Student: The target is a DUF4242 domain-containing protein from Rhodobacterales, possibly just one domain: MDLYIIRRHGIWSNEDELAATNEKSLQVGQEMQDRLRWIRSYAVTEEDGRIGSVCIYEASDREAIREHGQRIGAPSEDVRRAFGTAVKREDPEPVTAV

The starting binder is an antibody Fv: VH: EVQLVESGGGLVKPGGSLKLSCTASGFKFSKYLMSWVRQTPEKRLEWVAFINAAGNITYYPDTVKGRFTISRDNAENTLYLQMSSLKSEDTAIYYCARHVLIAMEYWGLGTTLTVSS VL: DIQMTQSPSSLSASLGGRVTITCKASQDIYMFLAWYQHKPGKGPRLLIHYGSILEPGIPSRFSGSGSGRDYSFSISNLEPEDVATYYCLQGRPPDSFGAGTKLELK

Here is the predicted structure of the unmutated complex.
């Protein structure tokens, strides 16, 4: 399996929509567990105030990523296979909003 | 149930001004990106203004930039469109719309602006 | 600003038939495209978002496809309630609509 980077450019108009997609992503990911595995995601605020993401997945091929995106209602054309990784530091602990 | 109710339309002479309002109910208004869209007499839809949830990011097409101002009052669940220097080309039904994903899913029934001498 | 060229401007088709409407963008819009149905006296109704994703409650006889600059929308098994004007929207500010397609039944 290879590591894939998925960029979604501002497809969510609010946090509730993102949360719903994440729930579906977990459900679909379980159904596809032999073909892909969710590693981590970063949510970002876009210039227009929409929410986008950078997601890191391990997957058997690019088609597994495309199928997962379609089934969760959040397809992306910006999917790239990673050819190398460099780690300087681990990510900081996420700050949980209350 | 999500509802959007536009008001404030009417007949205005060229060069005049008018302010439209849109009252929102059935959802937490302050969380949502909003737009104004108009339908011309030729049955074209034209997007005319966008505002983010906080009200500090706005966009306009060149056809109305400098003449139209979108704003919101999140405490009163109300969206506004201030229009000035009105032209006959601004004659349309004006809709208030709530964004969902990359589109606008919920629309009001519209309020009519007529610009005529 | 992105121009959307929608074709055709009008269609006439038989009950149970199939129609296809196209939108071409003046530059890549990367599937940021939606399709709307609009009937007199109502606000526009979102049918399809992000090129191909059906909104909840929209029948599967509606479909969308495409990528880049070229997008298609189809209705199969036409029903009387499908009489409407249809629009595409490119969904990034500054947003822009296609000119619309009026669908009538023979």
């Amino acid at each position: 399996m290879d590591l894939y980077i998925i960029r979604r450019h501002g497809i969510w108009s609010n946090e509730d929509e993102l949360a719903a997609t994440n729930e579906k992503s977990l459900q679909v990911g379980q159904e596809m567990q032999d073909r892909l595995r969710w590693i981590r995601s970063y949510a970002v605020t876009e210039e227009d105030g929409r929410i986008g993401s950078v997601c890191i997945y391990e997957a058997s091929d690019r088609e597994a990523i495309r199928e997962h995106g379609q089934r969760i209602g959040a397809p992306s054309e910006d999917v790239r296979r990673a050819f190398g990784t460099a780690v300087k530091r681990e990510d900081p602990e996420p700050v949980t909003a209350v | 149930e999500v509802q959007l109710v536009e008001s404030g339309g009417g007949l205005v002479k060229p060069g005049g001004s008018l302010k439209l309002s849109c009252t929102a109910s059935g959802f937490k208004f302050s969380k949502y990106l909003m737009s104004w869209v108009r339908q011309t007499p030729e049955k074209r839809l034209e997007w005319v203004a966008f505002i983010n949830a906080a009200g500090n990011i706005t966009y306009y097409p060149d056809t109305v930039k400098g003449r139209f101002t979108i704003s919101r009052d999140n405490a009163e669940n109300t969206l506004y469109l201030q229009m000035s220097s009105l032209k006959s080309e601004d004659t349309a039904i004006y809709y208030c719309a709530r964004h969902v994903l990359i589109a606008m899913e919920y629309w009001g029934l519209g309020t009519t602006l007529t610009v005529s001498s | 600003d992105i121009q959307m060229t929608q074709s055709p401007s009008s269609l006439s088709a038989s009950l149970g038939g199939r129609v296809t409407i196209t939108c071409k963008a003046s530059q890549d819009i990367y599937m940021f495209l939606a399709w709307y149905q609009h009937k007199p006296g109502k606000g526009p109704r979102l049918l399809i978002h992000y090129g191909s994703i059906l909104e909840p409650g929209i029948p599967s006889r509606f479909s969308g496809s495409g990528s880049g600059r070229d997008y298609s929308f189809s209705i199969s098994n036409l029903e009387p309630e499908d009489v409407a004007t249809y629009y595409c929207l490119q969904g990034r500010p500054p947003d822009s609509f296609g000119a619309g397609t009026k669908l009538e039944l023979k």

Where does it sit?

Tutor: Mainly on loops around Ile11, Asp48 and Pro75, plus helical Asp16 and Glu17 and strand residue Arg50. Unprefixed residues are the target's; H: and L: mark the heavy and light chains, each numbered sequentially. All structures and binding changes here are computed, not measured.

Student: Is the first trial, H:A54K with H:L101M, a gain or a loss?

Tutor: A predicted gain, and the current lead. In CDR-H3, methionine keeps leucine's contacts with Trp12, Glu17 and Arg50, adding packing against Ile11 and a backbone hydrogen bond to Ser13. Its flexibility may help. Position 54 makes no lasting contact either way, though neither edit is tested alone.

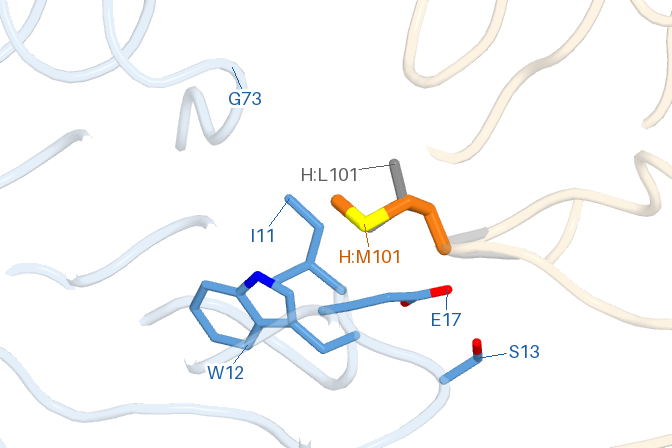
H:L101M near Ile11, Trp12, Ser13 and Glu17, with the old side chain gray, the new orange and target residues blue. Throughout, dashed lines are the polar contacts of just the one model drawn; the discussion ignores those that don't recur across predictions.

Student: After H:V100F and L:Y30S, does the binder attach better?

Tutor: No, about as before in the model, so the lead stays. H:Phe100 rests against Glu17, which valine only grazes, and L:Ser30 remains marginal. Contacts lost with His9 and Pro75 may offset the added packing.

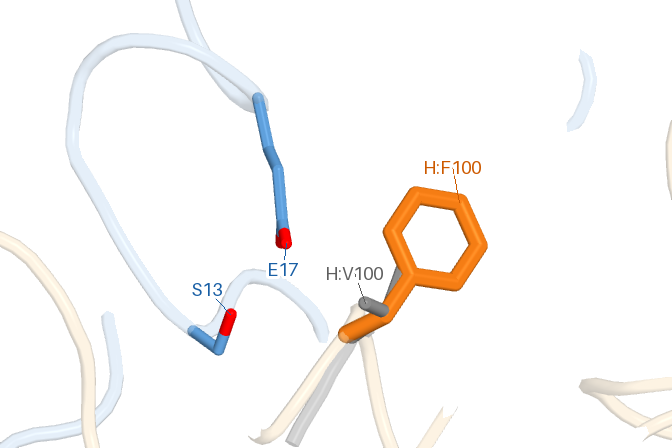
H:V100F beside Ser13 and Glu17.

Student: What do H:K31Y, L:D28E and L:Y50E do to affinity?

Tutor: They lower predicted affinity sharply, leaving no reliable pose. The edits remove H:Lys31's salt bridge to Asp16 and L:Tyr50's ring against Ile11 and Pro75, while position 28, near Glu77, stays acidic. Any could contribute.

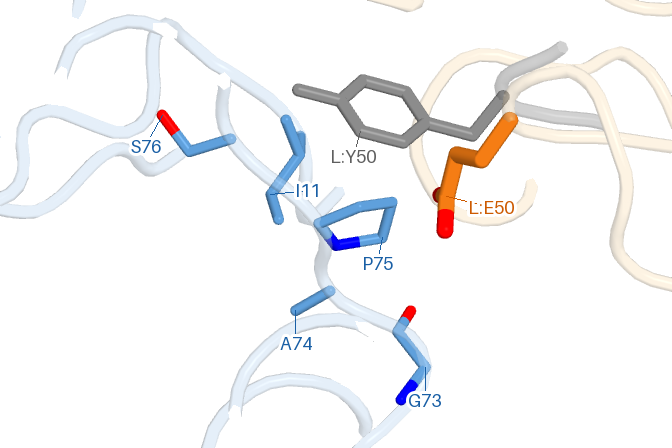
L:Y50E near Ile11 and Pro75.

Student: Is H:Y59T a gain or a loss?

Tutor: A predicted loss. This CDR-H2 tyrosine lies against Asp48, and threonine seems too short to reach. L:Pro93 also leaves Asp48, and H:Met101 loses its bonds to Ser13 and Arg50.

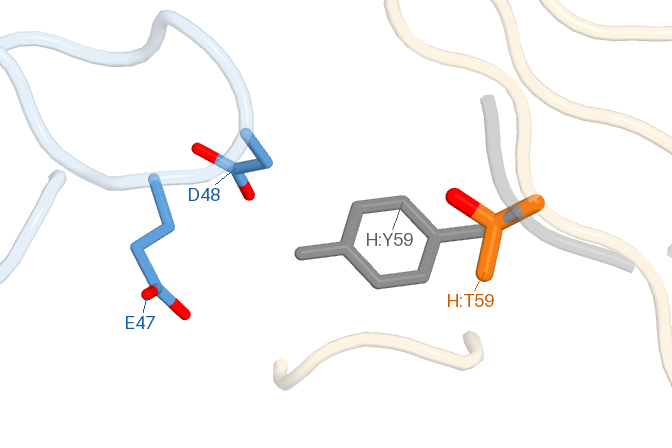
H:Y59T beside Glu47 and Asp48.

Student: Does it attach better with H:V100F and L:G91S?

Tutor: No, less well in the model. H:Phe100 again meets Glu17, but L:Ser91 lacks even glycine's faint touch on Arg50. The H:Met101 bond to Ser13 and L:Pro93's packing on Asp48 also go.

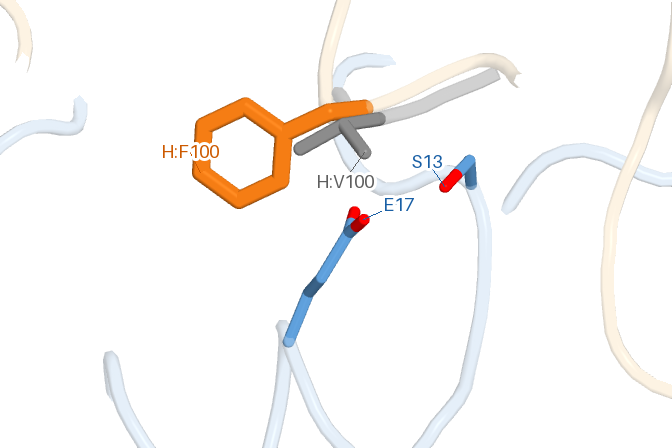
H:V100F with Ser13 and Glu17.

Student: What do H:Y32H, H:L33I and L:G91S do to affinity?

Tutor: They raise predicted affinity, and all three enter the current lead. This time L:Ser91, in CDR-L3, makes a backbone hydrogen bond to Arg50. H:Ile33 packs against Ser13 and Arg50 like leucine, position 32 still just brushes Asn14, and H:Met101 loses its Ser13 bond. The new bond may help, but serine also appears in the previous loss, so context probably matters.

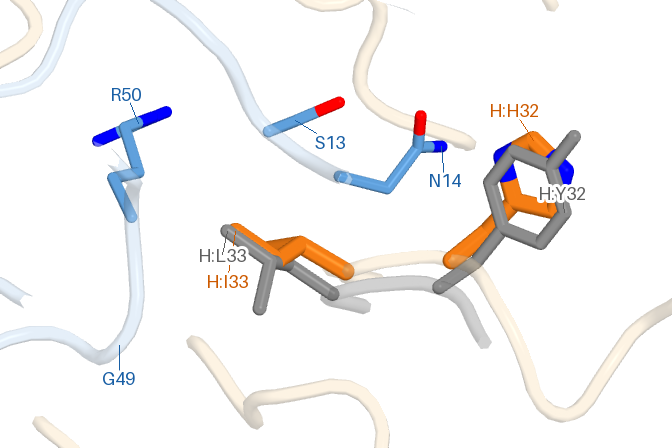
H:L33I and H:Y32H near Ser13, Asn14 and Arg50.

Student: Are H:Y59D, L:Y50F and L:P93E a gain or a loss?

Tutor: A large predicted loss. H:Tyr59 and L:Pro93 both contact Asp48; their acidic replacements do not, plausibly through repulsion. L:Phe50 keeps its packing but lacks the hydroxyl for bonding to Pro75's backbone. New contacts with Gln70, Pro75 and Ser76 do not compensate.

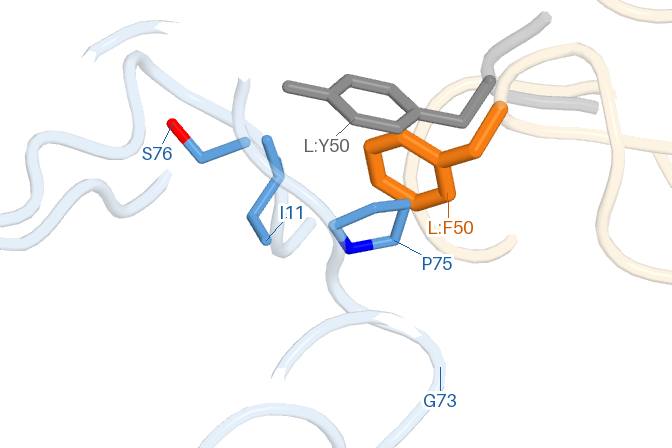
L:Y50F near Ile11 and Pro75.

Student: Does it attach better after H:I33R, L:F32L and L:P93I?

Tutor: No, far less well by prediction, with no dependable pose. Arginine brings positive charge beside Arg50, leucine removes the ring covering His9, Gly10 and Ile11, and isoleucine replaces the rigid proline at Asp48. Their effects cannot be separated.

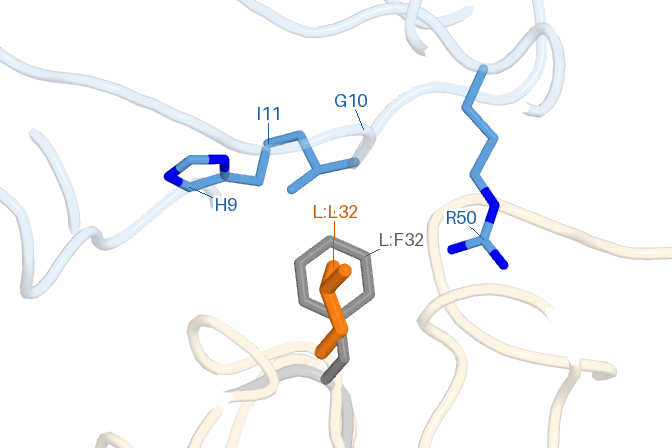
L:F32L near His9, Gly10 and Ile11.

Student: What about affinity with L:M31L, L:F32H and L:P93M?

Tutor: It is predicted to fall. L:Leu31 extends its contact from Glu77 to Pro75 and Ser76, and L:His32 bonds to His9's backbone but leaves Gly10 and Ile11. L:Met93 hardly reaches Asp48, and H:Met101 loses its Arg50 bond. Those losses may outweigh the additions.

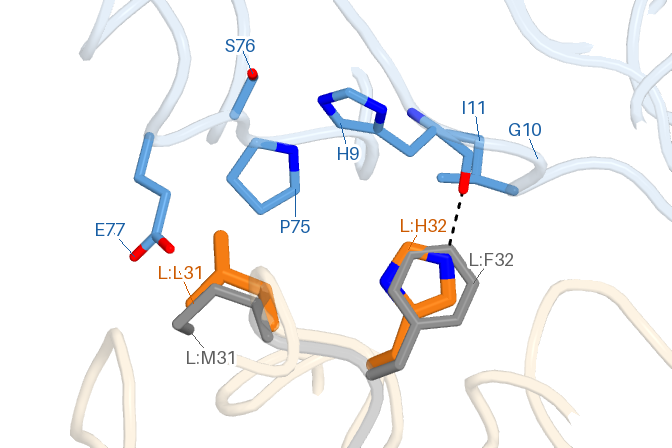
L:F32H and L:M31L near His9, Gly10, Pro75 and Glu77.

Student: Is L:S52T with L:S91K a gain or a loss?

Tutor: A large predicted loss. Position 52 only skims Gln70 either way. Lysine is the likelier cause, replacing the hydrogen bond to Arg50 with a nearby like charge.

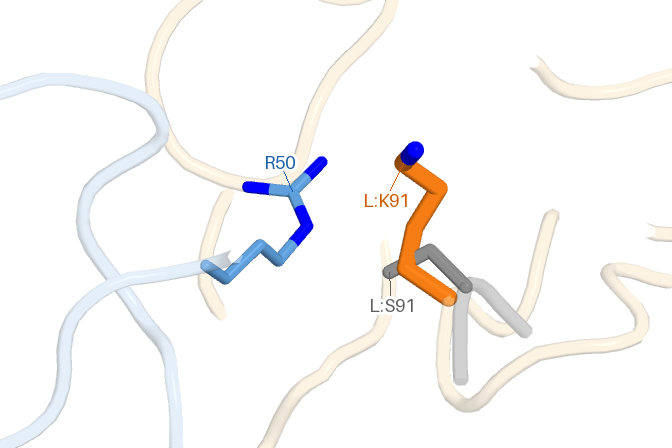
L:S91K beside Arg50.

Student: Does H:I33A make it attach better?

Tutor: No, less well in the model. Alanine gives up the CDR-H1 isoleucine's packing on Arg50 and scarcely meets Ser13. CDR-H2 contacts rearrange, and both H:His99 and H:Met101 lose their bonds to Arg50. Isoleucine's bulk may hold that arginine in position.

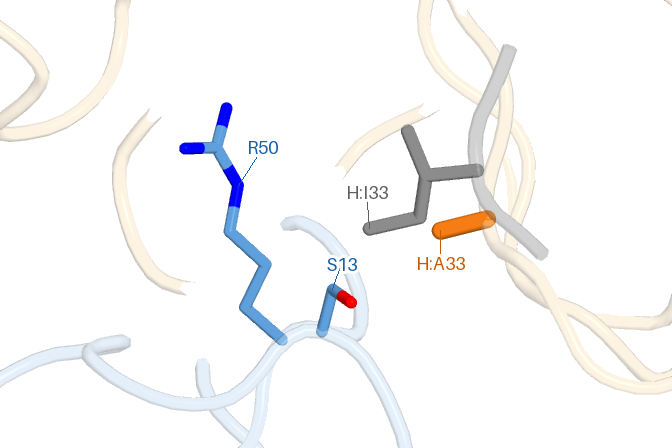
H:I33A beside Ser13 and Arg50.

Student: What do L:I53L and L:P93V do to affinity?

Tutor: They leave predicted affinity about unchanged, and are not kept. Leucine still covers Gly73 and Pro75, and valine still meets Asp48, as suits similar nonpolar replacements. L:Ser91's bond to Arg50 disappears, so it seems dispensable here.

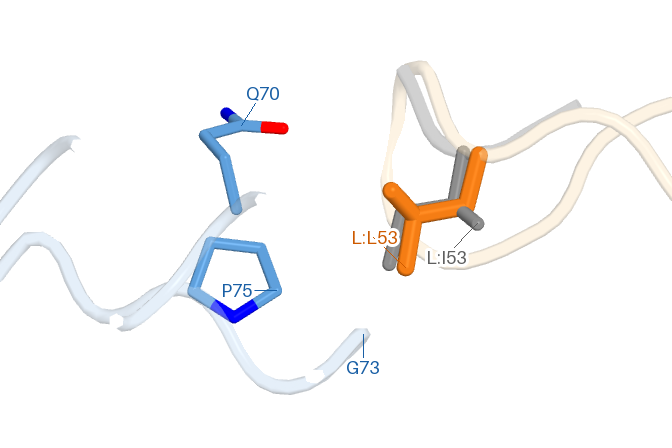
L:I53L near Gln70, Gly73 and Pro75.

Student: Is H:I33Q a gain or a loss?

Tutor: A large predicted loss, with no trustworthy pose to inspect. Leucine and isoleucine both fit against Ser13 and Arg50, so a polar amide probably suits this spot poorly.

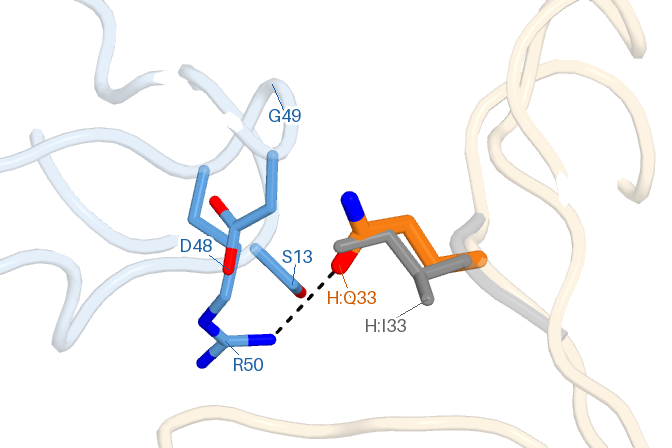
H:I33Q near Ser13, Asp48 and Arg50.

Student: Does it attach better with H:K31F and L:I53Y?

Tutor: No, the model has it attaching less well. H:Phe31 touches Asp16 and bonds through its backbone to Asn14, but cannot form lysine's salt bridge. L:Tyr53 keeps Pro75 and trades Gly73 for Gln70. The missing charge pair is a plausible cause, though not isolated.

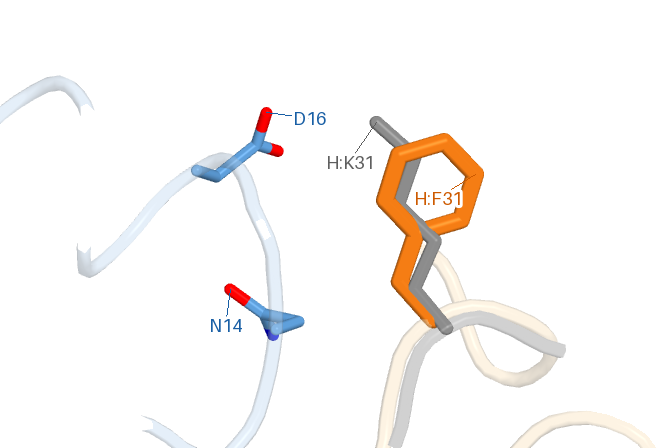
H:K31F beside Asn14 and Asp16.

Student: What does L:S91Y do to affinity?

Tutor: It lowers predicted affinity greatly, and no convincing pose emerges. Glycine and serine are accommodated beside Arg50, while lysine and tyrosine appear in large losses, suggesting there is little room.

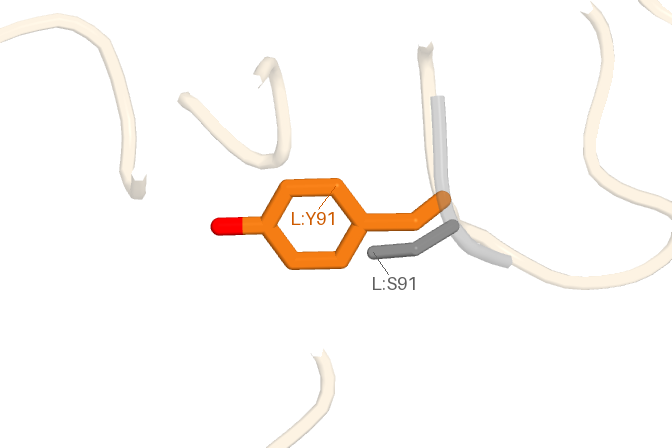
L:S91Y, with no target residue close enough to be drawn.

Student: Is L:F32H alone a gain or a loss?

Tutor: A predicted gain, and it joins the current lead. In CDR-L1, phenylalanine only packs against His9, Gly10 and Ile11. Histidine retains Gly10 packing and hydrogen-bonds to the backbone of His9 and Gly10, apparently outweighing its lost Ile11 contact and H:Met101's lost Trp12 contact. The earlier loss involving this edit therefore probably stems from its companions or the combination.

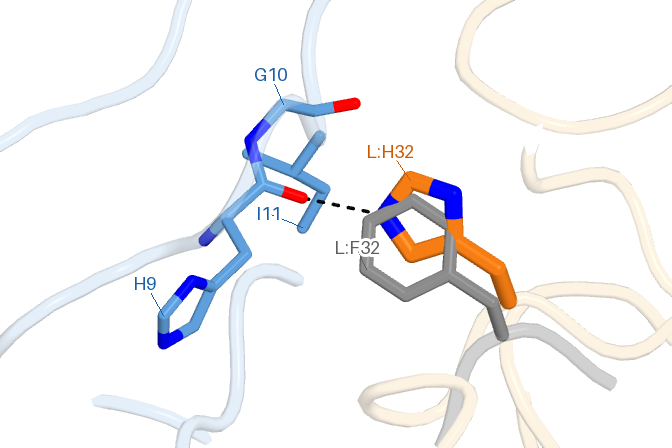
L:F32H near His9, Gly10 and Ile11.

Student: Which design is best overall?

Tutor: This one, predicted to bind far better than the start, with a confidently modelled interface. It carries H:Y32H, H:L33I, H:A54K, H:L101M, L:F32H and L:G91S: VH: EVQLVESGGGLVKPGGSLKLSCTASGFKFSKHIMSWVRQTPEKRLEWVAFINAKGNITYYPDTVKGRFTISRDNAENTLYLQMSSLKSEDTAIYYCARHVMIAMEYWGLGTTLTVSS VL: DIQMTQSPSSLSASLGGRVTITCKASQDIYMHLAWYQHKPGKGPRLLIHYGSILEPGIPSRFSGSGSGRDYSFSISNLEPEDVATYYCLQSRPPDSFGAGTKLELK

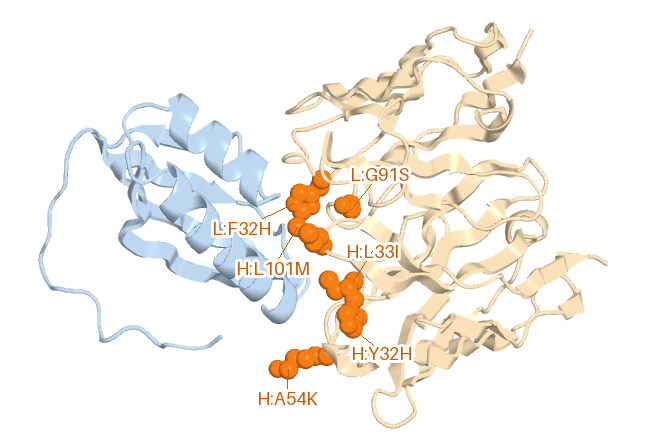
The final complex, with the target pale blue, the binder pale orange and side chains that differ from the start as orange spheres.

Student: What does this target want from a binder?

Tutor: The predictions favor surrounding Arg50 with a branched hydrophobic side chain at H:33, a small residue at L:91, and hydrogen bonds from H:His99 and the backbone of H:Met101. They favor histidine at L:32 for the His9 and Gly10 backbone. Asp48 is best served by tyrosine at H:59 and compact proline or valine at L:93.

On less direct evidence, they favor lysine at H:31 for Asp16, and nonpolar cover for Ile11 and Pro75 from H:Met101, H:Ile102, L:Tyr50 and isoleucine or leucine at L:53, with the tyrosine also bonding to Pro75's backbone.

They disfavor positive charge beside Arg50, acids facing Asp48, bulk at L:91, a tiny or polar residue at H:33, and shortening H:Tyr59.